The starting design is a 94-residue helical minibinder that lays its second and fourth helices against the target, a response regulatory domain-containing protein. Nothing here was measured in an experiment: the structures and the effects on binding are all computational predictions.

Target sequence: MTMRVLLVEDESLVAMLLEDCLAELGYEVAETVGDVDAALQAVQAGNLDLALLDINLGGTLSFPIAEELDARGVPYIFVTGYAQGGIPEKYRHRHGLQKPFHLRDLRHALSLLQQRSAD

Starting design: MRRRLRRAARRIYRRARRSLIRRGLEPYLYVLDYAYDALLDDLDDFDDDDDFLRRLEEIERILARGDLTDEEFERALEAAVEAMRAIRRAARAR

Predicted structure:
């Protein structure tokens, strides 16, 4: 059974890196989207095991997507750049992936997410 | 080993990496480094695809231009990374 991942990232180069890293780790990228509306449609369509969410999508914050994922019980990892401001308190301690990253950083973040879900 | 795709990819990688640093686009270095290292890990004896070679040579010609804007360079960089990804997938499918 291959885990199906929603990738929410608006920068093509970073999206390509994440797609390749996820494939190397044995995940299937179900869809790659670059804005909140497309992401919400993908979440609402269902059939996702987890998501990777860039916090900043070209100036729009991805927290509405996180709310929808929480409502549906779909786990997710935030992907962050430096100097992230305006993060709501309920997300401030959630484990994430900081840019720049290596394959091993993504592997670690996903292993922590899977461990949390099994609890 | 005299693999045309490997040698063309190396030239593109070295030029693109130097240009990234010169342009102050260092946040993209890890993307380029991963794509190239991943290609080398999977590029065994795959060496006979003239279409991929022409694609890499065109990208190399674009990257060699002295008059690229940052936007044009970013598009060429995207093309280079995508070509490396495509070659890697073809090599793995063999």
């Amino acid at each position: 059974m291959t885990m199906r991942v929603l990738l929410v990232e608006d920068e093509s180069l970073v999206a390509m890196l994440l797609e390749d890293c996820l494939a190397e780790l044995g995940y299937e990228v179900a869809e790659t989207v670059g804005d909140v509306d497309a992401a919400l449609q993908a979440v609402q369509a269902g059939n996702l095991d987890l998501a990777l969410l860039d916090i900043n999508l070209g100036g729009t914050l991805s927290f509405p997507i996180a709310e929808e994922l929480d409502a549906r019980g779909v786990p997710y990892i935030f992907v962050t750049g430096y100097a992230q401001g305006g993060i709501p308190e309920k997300y401030r301690h959630r484990h994430g992936l900081q840019k720049p990253f290596h394959l091993r950083d993504l592997r670690h973040a996903l292993s922590l997410l899977q461990q949390r879900s099994a609890d | 080993m005299r693999r045309r795709l490997r040698r063309a990819a190396r030239r593109i990688y070295r030029r693109a990496r130097r240009s990234l640093i010169r342009r102050g686009l260092e946040p993209y270095l890890y993307v380029l480094d991963y794509a190239y290292d991943a290609l080398l890990d999977d590029l065994d004896d795959f060496d006979d695809d003239d279409d991929f070679l022409r694609r890499l040579e065109e990208i190399e010609r674009i990257l060699a231009r002295g008059d690229l804007t940052d936007e044009e360079f970013e598009r060429a960089l995207e093309a280079a990374v995508e070509a490396m990804r495509a070659i890697r997938r073809a090599a793995r499918a063999r």

The target offers a hydrophobic patch formed by L13, M16, L17 and C21 on a helix, with P100 and F101 in a nearby loop. Its acidic residues E11, E19, D20 and E24 border the patch. From helix 2 of the binder, Y28, Y30, V31 and Y34 cover part of this surface. From helix 4, L77, E78, V81 and E82 gather around target L13 and M16, while R85, R88 and R92 form salt bridges with the acidic edge.

Each trial makes a substitution in the best design so far, called the reference, and is judged against it.

## Trial 1: V31A

V31A, in helix 2, makes the design less likely to bind, by the model. Alanine touches target L13 and L17 just as valine does, so no contact is lost outright. The smaller side chain probably fills the space between these leucines less completely. Valine stays.

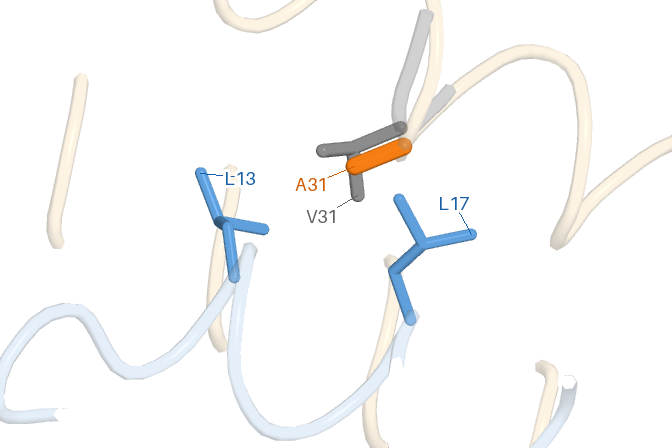
Binder V31A beside target L13 and L17, with the old side chain in gray, the new one in orange and target residues in blue. Dashes in these pictures mark polar contacts in a single prediction; a bond that most other predictions lack is treated as absent in the text.

## Trial 2: Y34N

With Y34N, further along helix 2, the model finds binding less likely. Tyrosine lies against target L17 and C21, whereas asparagine reaches only L17. A short polar amide seems a poor replacement for a broad ring over this hydrophobic surface, and the substitution is dropped.

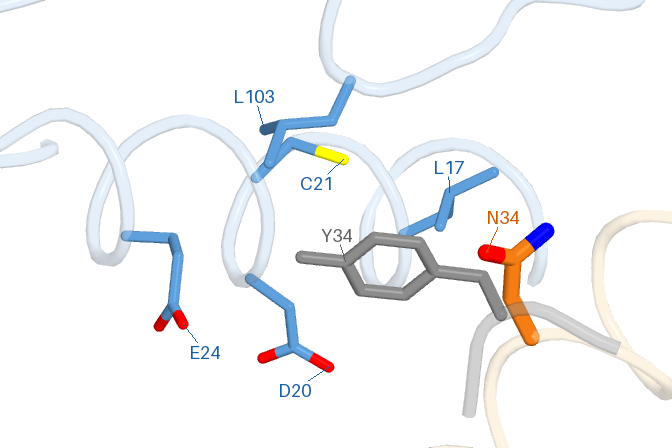
Binder Y34N with target L17, D20, C21, E24 and L103.

## Trial 3: E74H

E74H, in helix 4, gives a design that is more likely to bind, by the model. The glutamate has no lasting contact with the target, but histidine settles against target L13. Binder Y28 also comes to rest against target E11, its hydrogen-bond partner. The gain may come from covering more of the leucine, from removing a negative charge near an acidic target, or from both. This design becomes the reference.

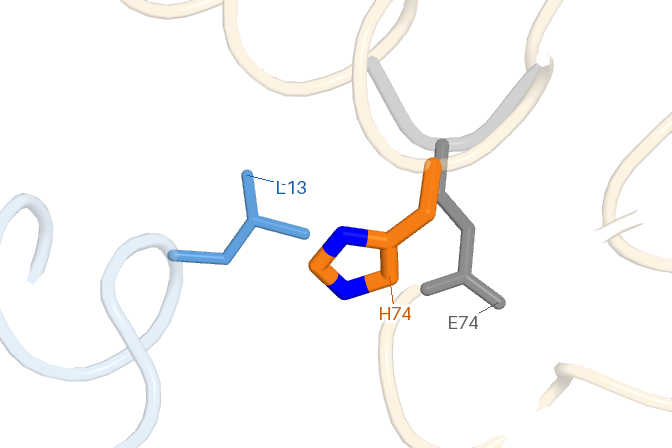
Binder E74H next to target L13.

## Trial 4: R88N

Binding becomes far less likely, by the model, with R88N. The arginine extends from helix 4 to form a salt bridge with target E24. Asparagine is shorter and neutral, and finds no stable partner, so the missing charge pair is the likely cause. R88 is retained.

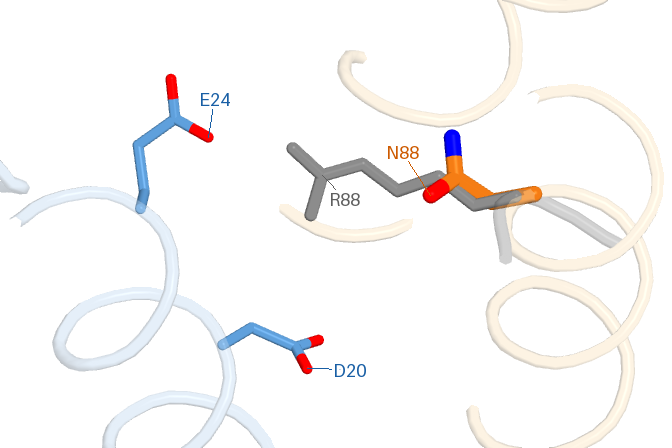
Binder R88N with target D20 and E24.

## Trial 5: L77F

The model rates L77F, in helix 4, as less likely to bind. Both side chains rest on target L13, so the contacts do not explain the difference. A flat, bulkier ring may fit this spot less well than a branched leucine. The reference is unchanged.

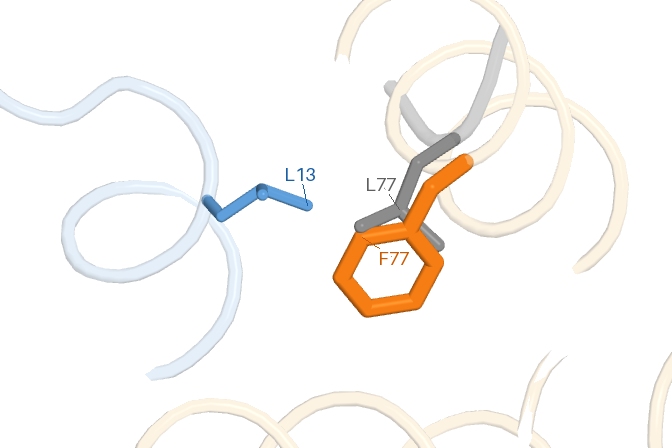
Binder L77F beside target L13.

## Trial 6: R92E

R92E, near the end of helix 4, leaves the design far less likely to bind, by the model. The salt bridge to target E24 disappears with nothing in its place, and binder E78 loses touch with target M16. Reversing the charge probably turns an attraction to the acidic edge into a repulsion. Arginine stays.

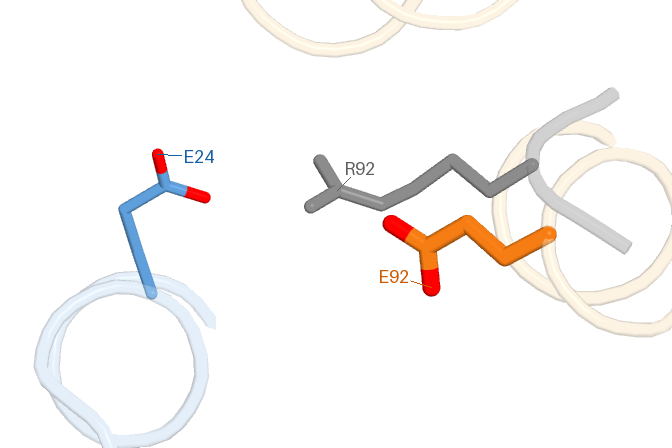
Binder R92E and target E24.

## Trial 7: H74M

After H74M, the design is about as likely to bind as the reference, by the model. Methionine only grazes target L13, and binder Y28 loses its own contact with that leucine. Since this costs so little, the earlier gain at position 74 may owe more to removing glutamate than to any particular fit of histidine. H74 is kept.

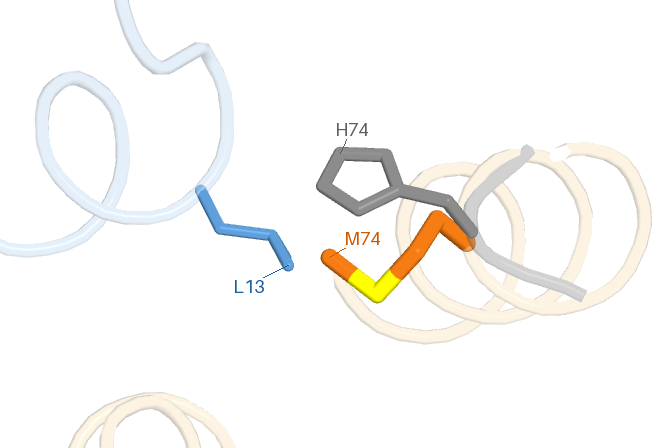
Binder H74M next to target L13.

## Trial 8: Y30F

Y30F, which removes a hydroxyl from helix 2, lowers the modelled likelihood of binding. Phenylalanine keeps the contacts with target L17, P100 and F101 and adds K99, while binder E78 parts from target M16. These changes give no clear explanation, as the tyrosine shows no hydrogen bond to the target. Touching an extra residue evidently need not improve a design, and Y30 remains.

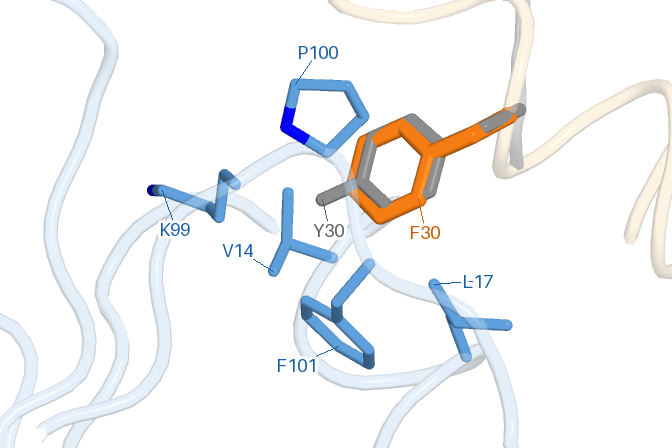
Binder Y30F among target V14, L17, K99, P100 and F101.

## Trial 9: R85E

With R85E in helix 4, the design is far less likely to bind, by the model. Arginine lies along target M16 and D20 and pairs its charge with E19 and D20. The glutamate variant cannot be placed reliably on the target, so its contacts are unknown. Repulsion from those acids is a plausible cause, along with the shorter reach. The substitution is discarded.

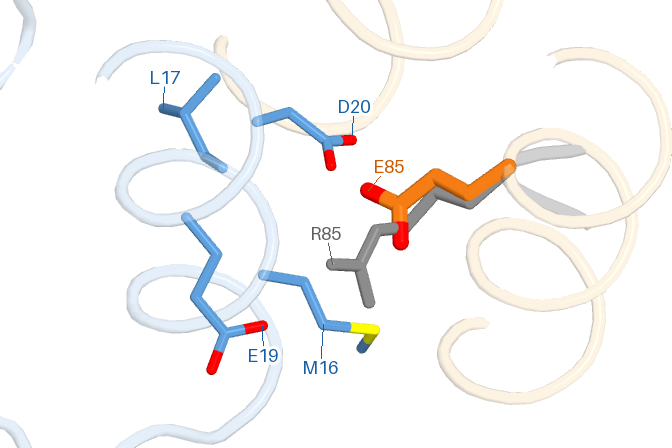
Binder R85E, with the variant laid onto the earlier design's pose, near target M16, L17, E19 and D20.

## Trial 10: V31I

V31I leaves the modelled likelihood of binding essentially unchanged. Isoleucine keeps valine's contacts with target L13 and L17 and also reaches V14. Taken with the alanine result, this suggests that the position needs about a valine's worth of hydrophobic bulk and gains little from an extra carbon. The reference keeps valine.

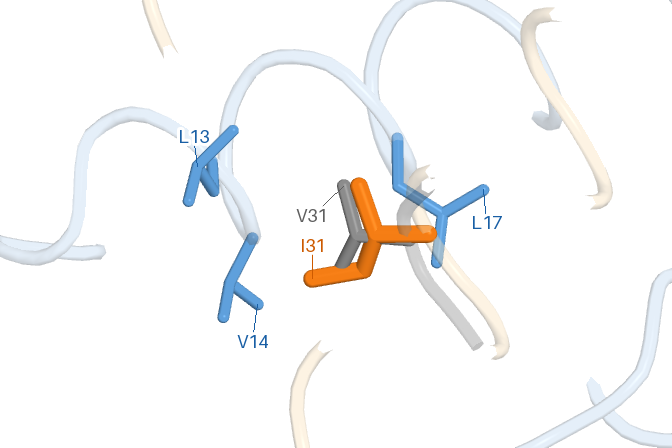
Binder V31I with target L13, V14 and L17.

## Trial 11: P27L

The model finds P27L, in helix 2, about as likely to bind as the reference. Neither proline nor leucine makes a persistent contact with the target, which may be why such different residues are interchangeable here. Proline stays.

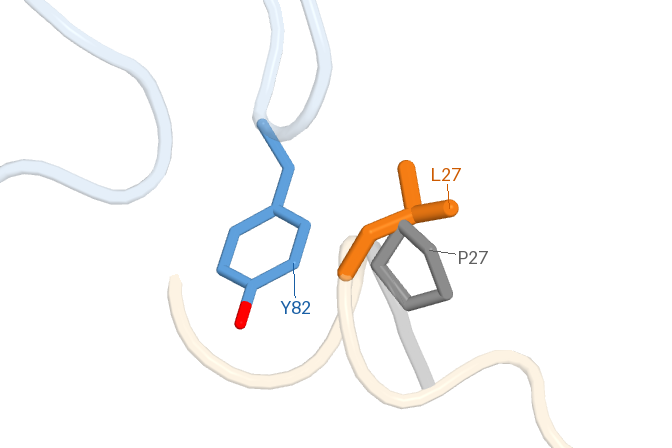
Binder P27L shown with target Y82.

## Trial 12: E78N

E78N, in helix 4, is less likely to bind, by the model. In the reference, this glutamate hydrogen-bonds to target S12 and leans on L13 and M16. Asparagine retains only the L13 contact, probably because it is too short for the others. Removing a negative charge is therefore not always helpful against this acidic target, and E78 is retained.

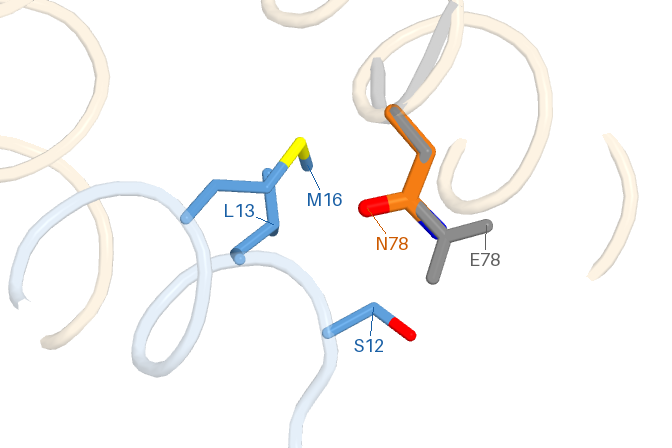
Binder E78N beside target S12, L13 and M16.

## Trial 13: R85N

R85N makes binding far less likely, by the model. Asparagine gives up the contact with target M16 and the salt bridges to E19 and D20, and merely brushes D20. The loss spreads along helix 4: binder E82 leaves target M16, and binder R88 no longer pairs with target E24. A short side chain here seems to leave this stretch of helix poorly seated. The reference stands.

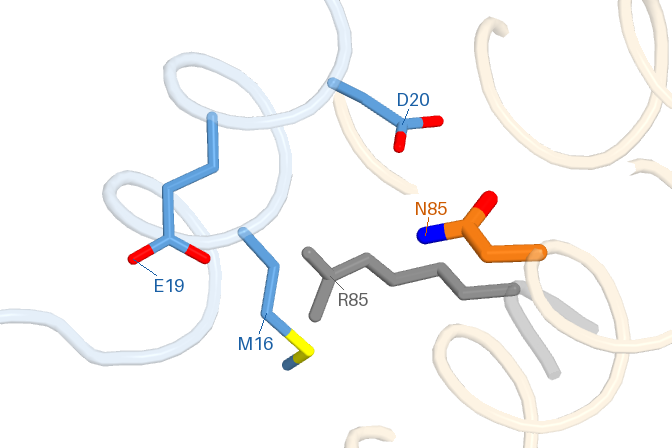
Binder R85N with target M16, E19 and D20.

## Trial 14: Y28R

By the model, Y28R in helix 2 is far less likely to bind. Tyrosine hydrogen-bonds to target E11 and sits against both E11 and L13. Arginine could in principle pair with that glutamate, but the variant has no dependable modelled position on the target. The site appears to suit a rigid ring with a polar tip better than a flexible charged chain. Y28 stays.

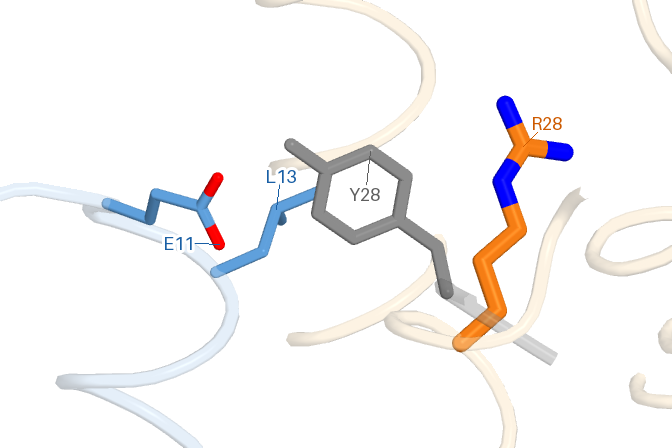
Binder Y28R near target E11 and L13.

## Trial 15: R92Y

R92Y yields a design that the model considers less likely to bind. Tyrosine loses the salt bridge to target E24 and establishes no lasting contact of its own. The penalty is smaller than for glutamate, consistent with losing an attraction without adding a repulsion. R92 is kept.

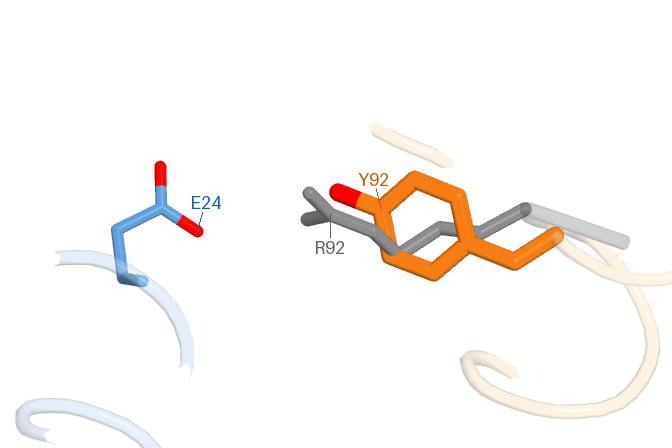
Binder R92Y and target E24.

## Trial 16: R85Y

With R85Y, the design is more likely to bind, by the model. Tyrosine gives up the salt bridges to target E19 and D20 but still lies against M16 and D20. Target D20 gains other partners, as binder Y34 now touches it and hydrogen-bonds to it, and binder R88 forms a salt bridge with it. In exchange, binder V31 loses target L17 and binder E78 loses target M16.

Considered alongside glutamate and asparagine, this suggests that position 85 needs a side chain large enough to cover M16 and D20, and that a neighbour can supply the positive charge. The design carrying E74H+R85Y becomes the reference.

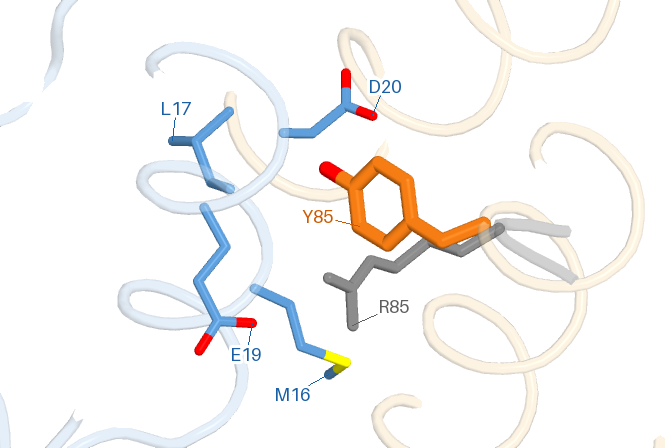
Binder R85Y with target M16, L17, E19 and D20.

## Trial 17: R88N

R88N, now made alongside Y85, again leaves the design far less likely to bind, by the model. In this reference the arginine bridges to both target D20 and E24, and asparagine holds neither. Binder V31 regains target L17, which evidently does not compensate. The result in both backgrounds points to a need for length and positive charge here, and R88 stays.

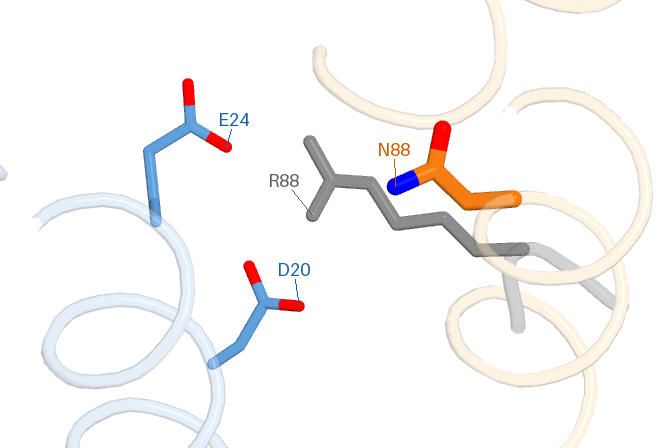
Binder R88N in the Y85 design, with target D20 and E24.

## The final design

The best design overall carries E74H+R85Y. By the model, it is far more likely to bind than the starting design, and its interface is predicted with confidence.

Final sequence: MRRRLRRAARRIYRRARRSLIRRGLEPYLYVLDYAYDALLDDLDDFDDDDDFLRRLEEIERILARGDLTDEEFHRALEAAVEAMYAIRRAARAR

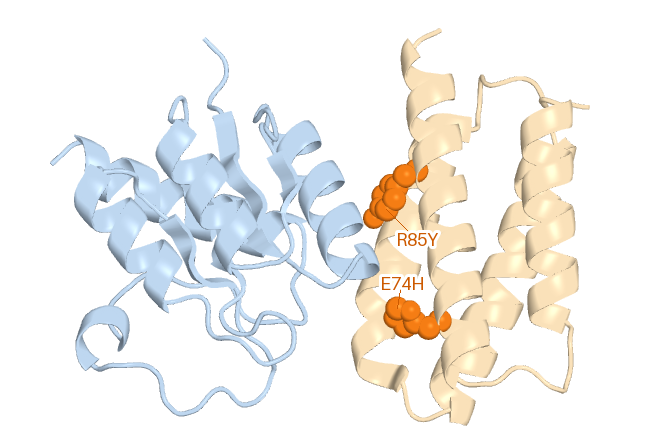
The whole final complex, with the target in pale blue, the binder in pale orange and the side chains changed by E74H+R85Y as orange spheres.

## What this target wants from a binder

The predictions favor a binder that covers the target's hydrophobic patch with well-fitting side chains and meets its acidic border with arginines and tyrosine hydroxyls. On binder helix 2, that means tyrosine at 28 for target E11 and L13, at 30 for target L17, P100 and F101, and at 34 for target L17, D20 and C21. Valine or isoleucine serves at 31.

On binder helix 4, they favor histidine or methionine over glutamate at 74, leucine over phenylalanine at 77, and glutamate over asparagine at 78, all near target L13. Position 85 does best with a large side chain over target M16 and D20, with tyrosine ahead of arginine. Arginines at 88 and 92 carry the salt bridges, R88 to target D20 and E24 and R92 to E24.

The largest predicted penalties come from glutamate at binder position 85 or 92, asparagine at 85 or 88, and arginine at 28. The predictions also argue against trimming the side chains at 30, 31 or 34, or trading the charge at 92 for an aromatic ring.